# Designing a minibinder for TusC

The target is sulfurtransferase complex subunit TusC from Oceanospirillales.

Target sequence: MARSLCILTSKAPYGGLAAKEALDAALIGAAFDLQVSILFDGDGVYQLLGQQNPAALGQKTFSAPLPALELYGIERLLASRDALESRGITREQLCIEVELLSSEALAQHLNDTDIVLGF

Starting binder: SKLSPEELRENQEKLLRMAKRGENTEEIAELMVMNFLEAGDSEDLFENFKSSLGELPSEFLRSFKEKLEEEIKRADPKDRKRLERVYEAIAEAQ

Every structure and binding outcome here is a prediction, and nothing was measured.

## The helices and the loop between them

If we swap K2Y+M34F into the binder, is it predicted to hold the target any differently? Yes, it loses hold, so the starting design remains the running best. Neither residue at position 2 makes steady contact. On helix 2, F34 rests against target F32 and L34 just as methionine did, and binder S1 and E38 even gain contacts. The contacts leave the loss unexplained.

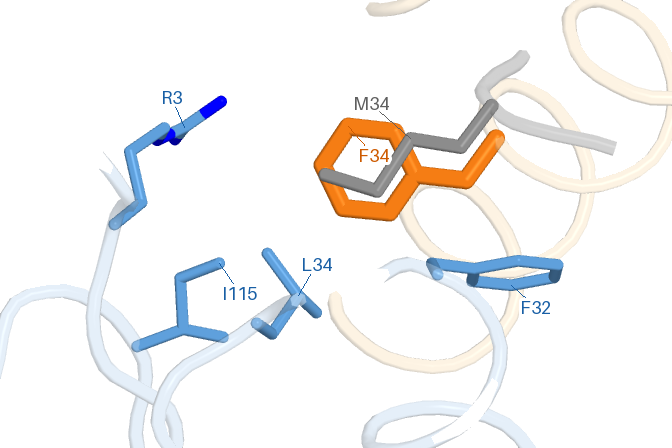
M34F near target F32 and L34, with the old side chain gray, the new one orange and target residues blue. Throughout, dashed lines are the polar contacts of just the one model drawn; the discussion ignores those that don't recur across predictions.

Is E23R+I28F likely to harm binding? No, it is predicted to help, and becomes the running best. Loop position 23 makes no steady contact either way. The binder's I28, on helix 2, had none either, but F28 reaches target L117 and F119. Covering these hydrophobic strand residues with a larger ring probably brings the gain, though E23R may contribute.

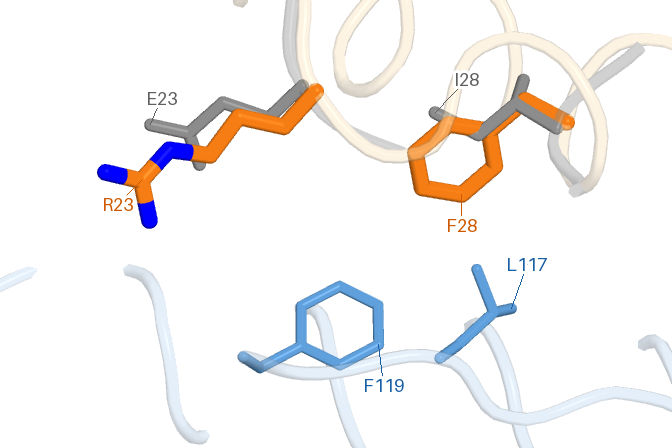
I28F and E23R with target L117 and F119.

## Helix 1 and its neighbors

What is the call on L15M+R21N: keep, cut or indifferent? Cut; predicted binding worsens. On helix 1, M15 meets target I28 as leucine did. The short, neutral N21 only grazes target E21, where arginine formed a salt bridge, and that may account for the decline.

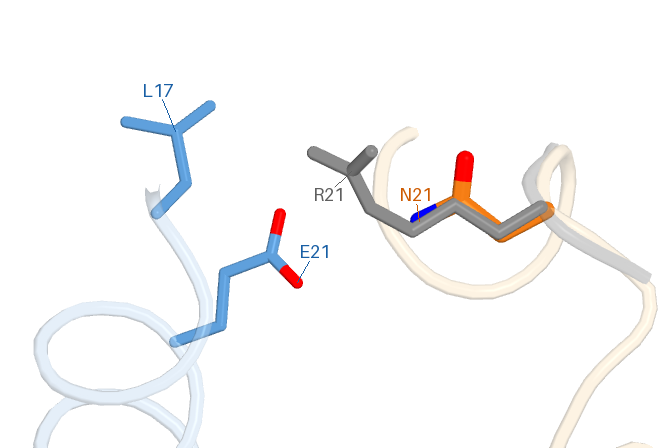
R21N near target L17 and E21.

True or false: the N11L+M18I variant is predicted to outperform the running best. False, it falls far short. L11 extends its contact from target I28 to A31 and F32, but I18 keeps only target E21 and loses F119. A shorter, branched side chain may lack methionine's reach. Binder K14 also ends up near the like charge of target K20.

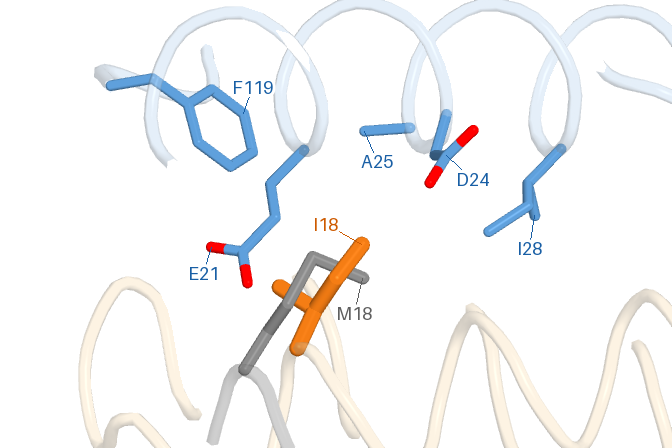
M18I with target E21, A25 and F119.

Does K14V+F28I change the modelled hold on the target? Yes, it weakens greatly. V14 still touches target I28 but gives up lysine's salt bridge with target D24. Isoleucine at binder position 28 reaches target L117 but not F119. Either loss could matter.

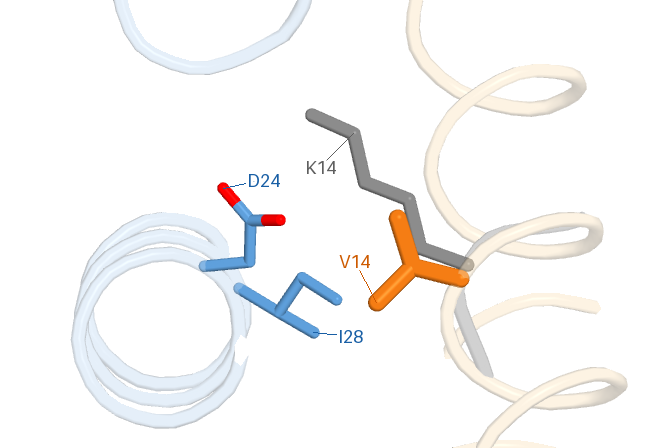
K14V beside target D24 and I28.

## Helix 2 and the target's strands

Is R21N+L31F likely to be harmful? No, it is predicted to be neutral, and the running best stays. N21 hydrogen-bonds to target E21 in place of the salt bridge, while binder R17 pairs with target D24. F31 leaves target F32 for I28, L34 and L117, and binder E27, F28 and M34 each shed contact. Gains and losses may cancel.

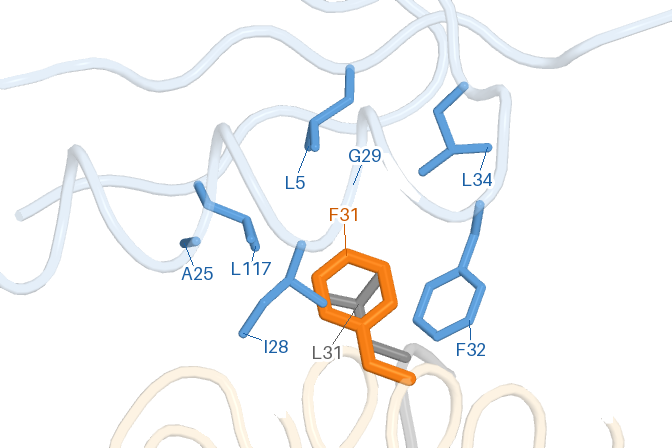
L31F among target I28, F32, L34 and L117.

Keep, cut or indifferent on E27D+M34Q? Cut; predicted binding is far worse. The shorter D27 retains target L117 but misses I115, and the polar Q34 retains target F32 but misses L34. Binder L31 picks up target L117 as binder N24 loses it. Poorer coverage of this hydrophobic surface is a plausible cause.

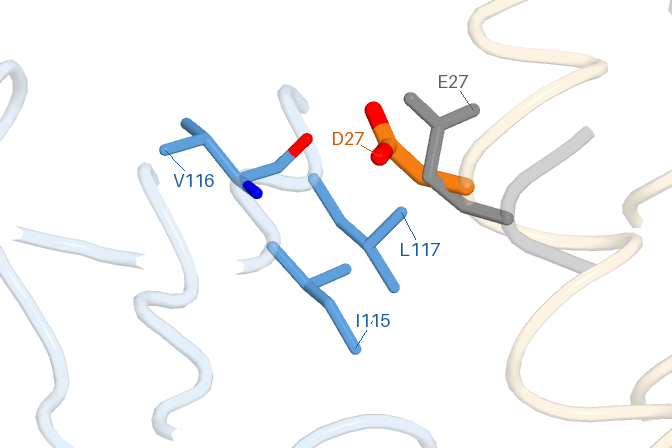
E27D beside target I115, V116 and L117.

True or false: K14R+E30Y is expected to beat the running best. False, it does much worse. R14 preserves the salt bridge with target D24, while Y30 trades one with target R3 for packing on I115 and L117. Binder M18 loses target F119, and binder N24 loses L117 and its hydrogen bond to the G118 backbone. The bulky tyrosine may be disturbing that strand interface.

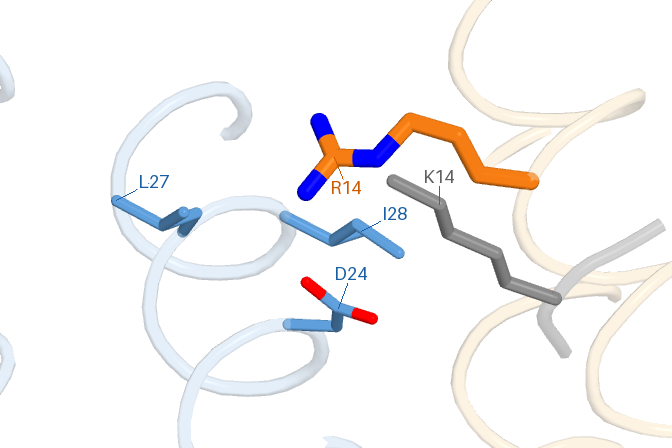
K14R near target D24, L27 and I28.

## Contacts around the target's D24 and I28

With K14Q+F28M swapped in, does the predicted grip change? Yes, it is far weaker. Neutral Q14 touches target I28 but leaves D24, and M28 keeps target F119 but not L117. Binder N24 and E27 also lose strand contacts. A new salt bridge from binder R23 to target E21 apparently cannot compensate.

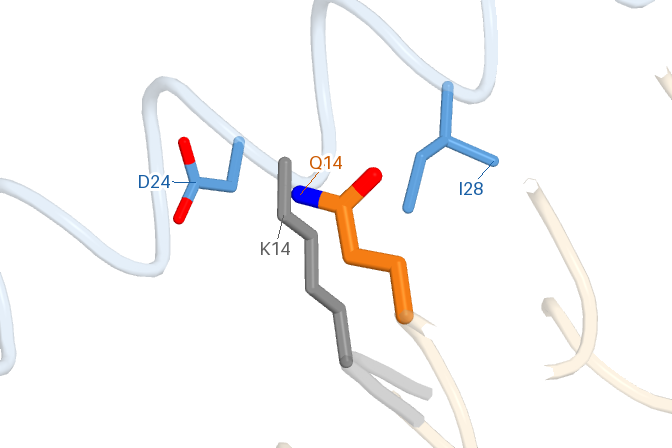
K14Q beside target D24 and I28.

Is L3F+K14V likely to hurt binding? Yes, it is predicted to hurt badly. In the binder's opening loop, F3 covers target A31 and F32 as leucine did. V14 touches target D24 and I28 but has no charge for a salt bridge. That loss recurs here with F28 intact, which suggests it matters, although L3F could share the blame.

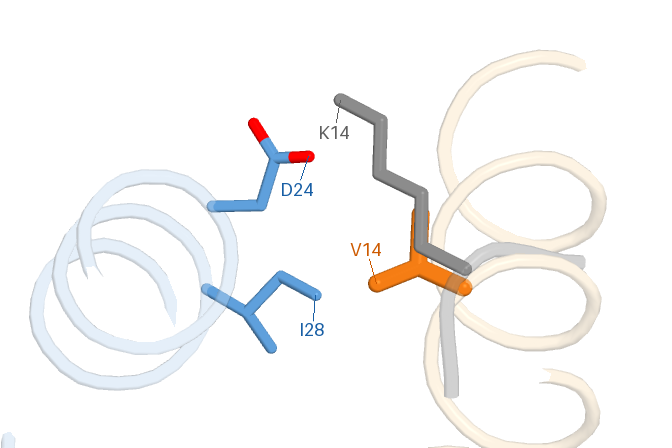
K14V with target D24 and I28.

What is the call on K14N+E27Y? Cut; predicted binding drops sharply. N14 only brushes target D24 and I28, losing the salt bridge. Y27 keeps target L117 and exchanges I115 for L5 and a hydrogen bond to the A25 backbone. The binder shifts, perhaps to fit the ring, and its M18, N24 and F28 lose strand contacts.

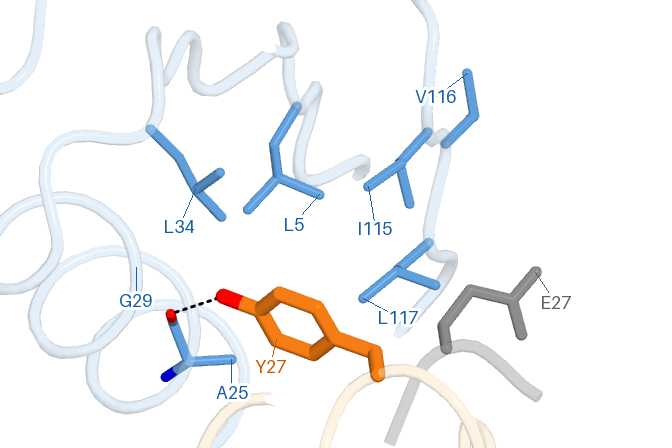
E27Y among target L5, A25, I115 and L117.

## Along the strands and across to F32

True or false: R17I+E27K should outperform the running best in the predictions. False, it is far worse. Binder R17 had no steady contact, whereas E27 lay against target I115 and L117. The variant yields no reliable bound arrangement, so contacts cannot show whether the charge reversal or the isoleucine is responsible.

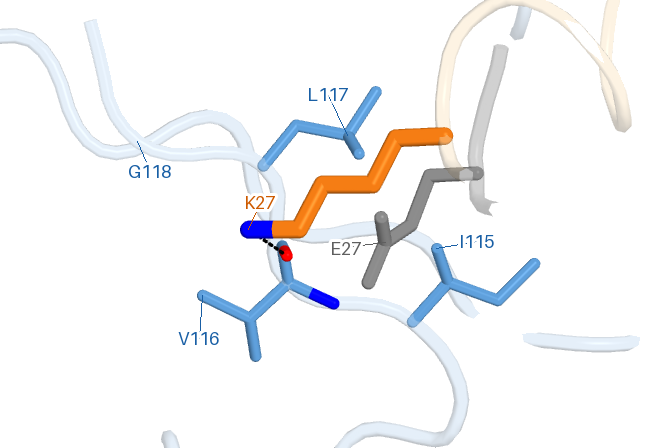
E27K near target I115, L117 and G118.

Is the N24W+M34L variant predicted to hold on any differently? Yes, it loses hold. Binder N24 touched target L117 and hydrogen-bonded to the G118 backbone, while W24 makes no steady contact. The new leucine keeps target F32 but misses target L34, and binder F28 loses F119. A small polar side chain probably suits this loop better.

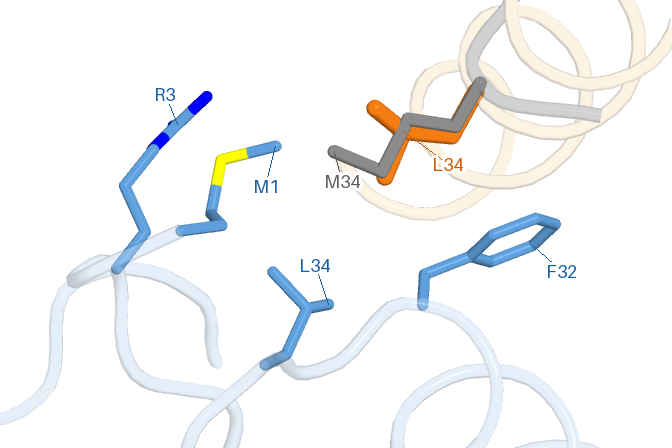
M34L near target F32 and L34.

Is L15F+E30D likely to be harmful? Yes, predicted binding suffers heavily. F15 makes only glancing contact with target I28, where leucine fitted, and the shorter D30 loses the salt bridge with target R3. Binder L31 also leaves target F32. The ring may fit poorly, but the two mutations cannot be separated.

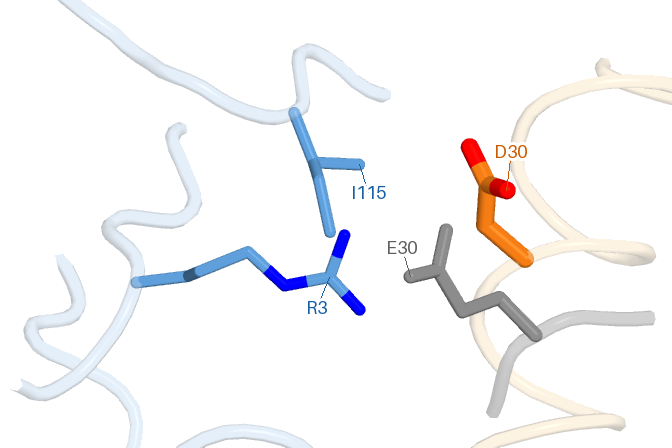
E30D near target R3 and I115.

Keep, cut or indifferent on N11K+L15Y? Cut; predicted binding is much worse. Both original side chains sat against target I28, and the variant has no trustworthy placement on the target. A charge and a large polar ring may be hard to accommodate there, but no modelled contacts confirm it.

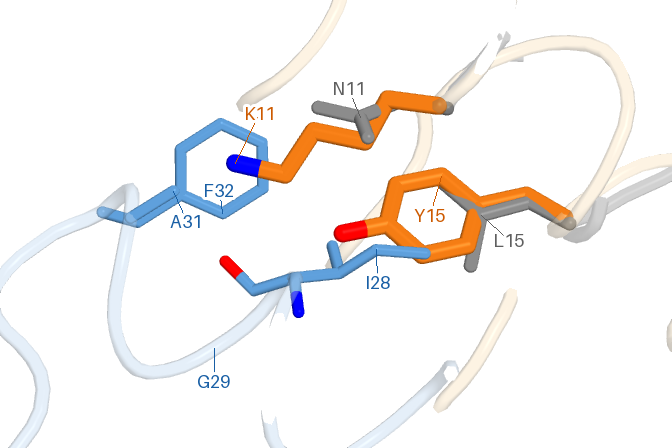
N11K and L15Y laid onto the earlier design's pose, near target I28, A31 and F32.

## The edges of the interface

True or false: E30T+E38K is predicted to outperform the running best. True, and both mutations carry forward. T30 gives up the salt bridge with target R3 and just skims I115, so that bridge appears dispensable. On helix 2, K38 keeps glutamate's contact with target F32 and adds a salt bridge with D33. Binder M34 and E71 also reach target M1. Replacing a like charge with an opposite one near target D33 plausibly helps, though neither mutation is tried alone.

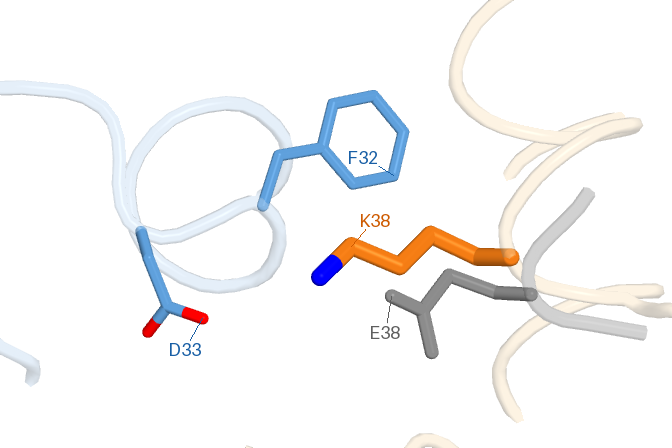
E38K beside target F32 and D33.

Does swapping in R21F+E71T alter the predicted hold? Yes, it weakens. F21 hardly meets target E21 and cannot replace arginine's salt bridge. On helix 4, the shorter T71 loses target M1. Either loss may contribute.

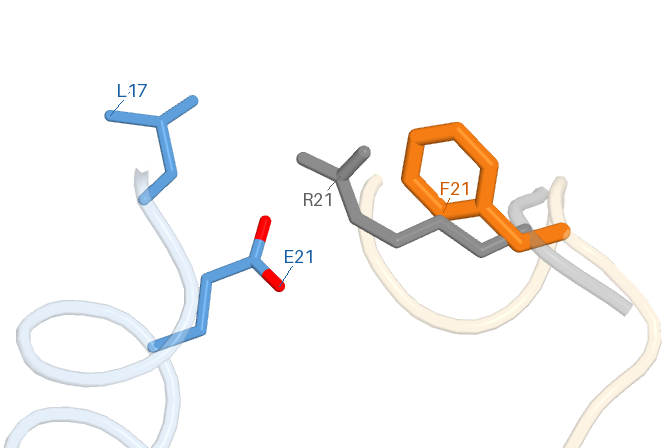
R21F near target L17 and E21.

Is E27D+F28Y likely to harm binding? Yes, the predicted harm is large. D27 again misses target I115. Y28 keeps target F119 and hydrogen-bonds to E21 but leaves L117, perhaps drawn away by its hydroxyl. Binder M34 and E71 lose target M1, and binder R74 sits near the like charge of target R3.

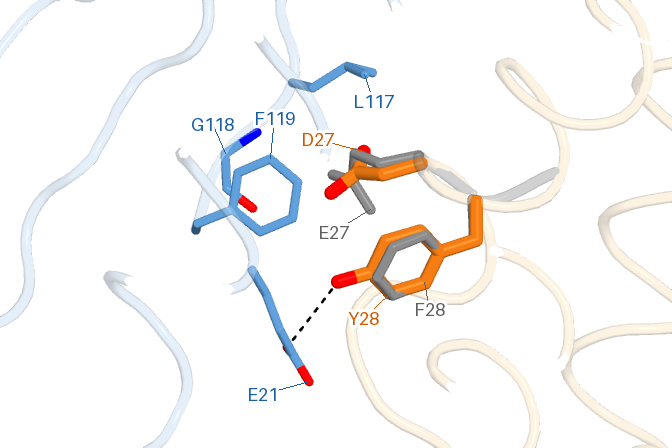
E27D and F28Y with target E21, L117 and F119, the old binder laid onto the new pose.

## What TusC wants from a binder

The best design overall carries E23R+I28F+E30T+E38K. It has a confidently modelled interface and is predicted to bind better than the start.

Final binder: SKLSPEELRENQEKLLRMAKRGRNTEEFATLMVMNFLKAGDSEDLFENFKSSLGELPSEFLRSFKEKLEEEIKRADPKDRKRLERVYEAIAEAQ

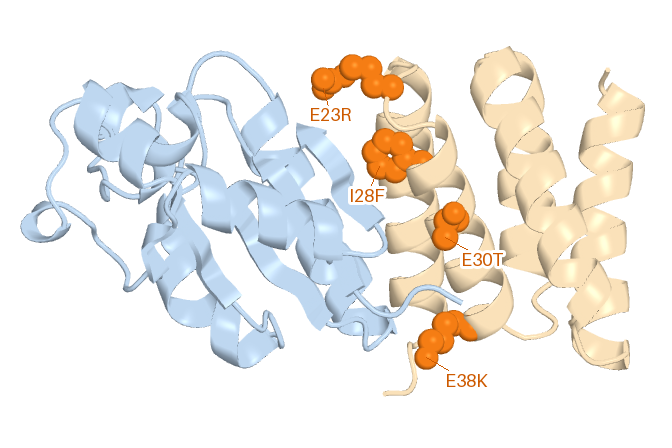
The final complex, with the target pale blue, the binder pale orange and side chains that differ from the start as orange spheres.

Since mutations come in pairs, preferences at single positions are inferences. The predictions favor hydrophobic coverage of the target's strands, with binder F28 on L117 and F119, flexible M18 reaching F119, and the length of E27 spanning I115 and L117. The small, polar binder N24 adds a hydrogen bond to the target's G118 backbone. Binder N11 and L15 cover target I28, while binder L3, L31, M34 and N35 surround target F32.

They also favor positive charges facing the target's acids: binder K14 with D24, R21 with E21, and K38 with D33. Every variant replacing K14 is predicted to bind far worse, even the one with arginine. Position 21 looks more forgiving, since asparagine ties when paired with L31F, and position 30 can do without its acid.

The predictions argue against shortening the binder's side chains at 18 or 27, placing rings at 15, 24 or 27, and replacing F28 or M34. New contacts elsewhere seldom appear to repay lost coverage of the target's strands.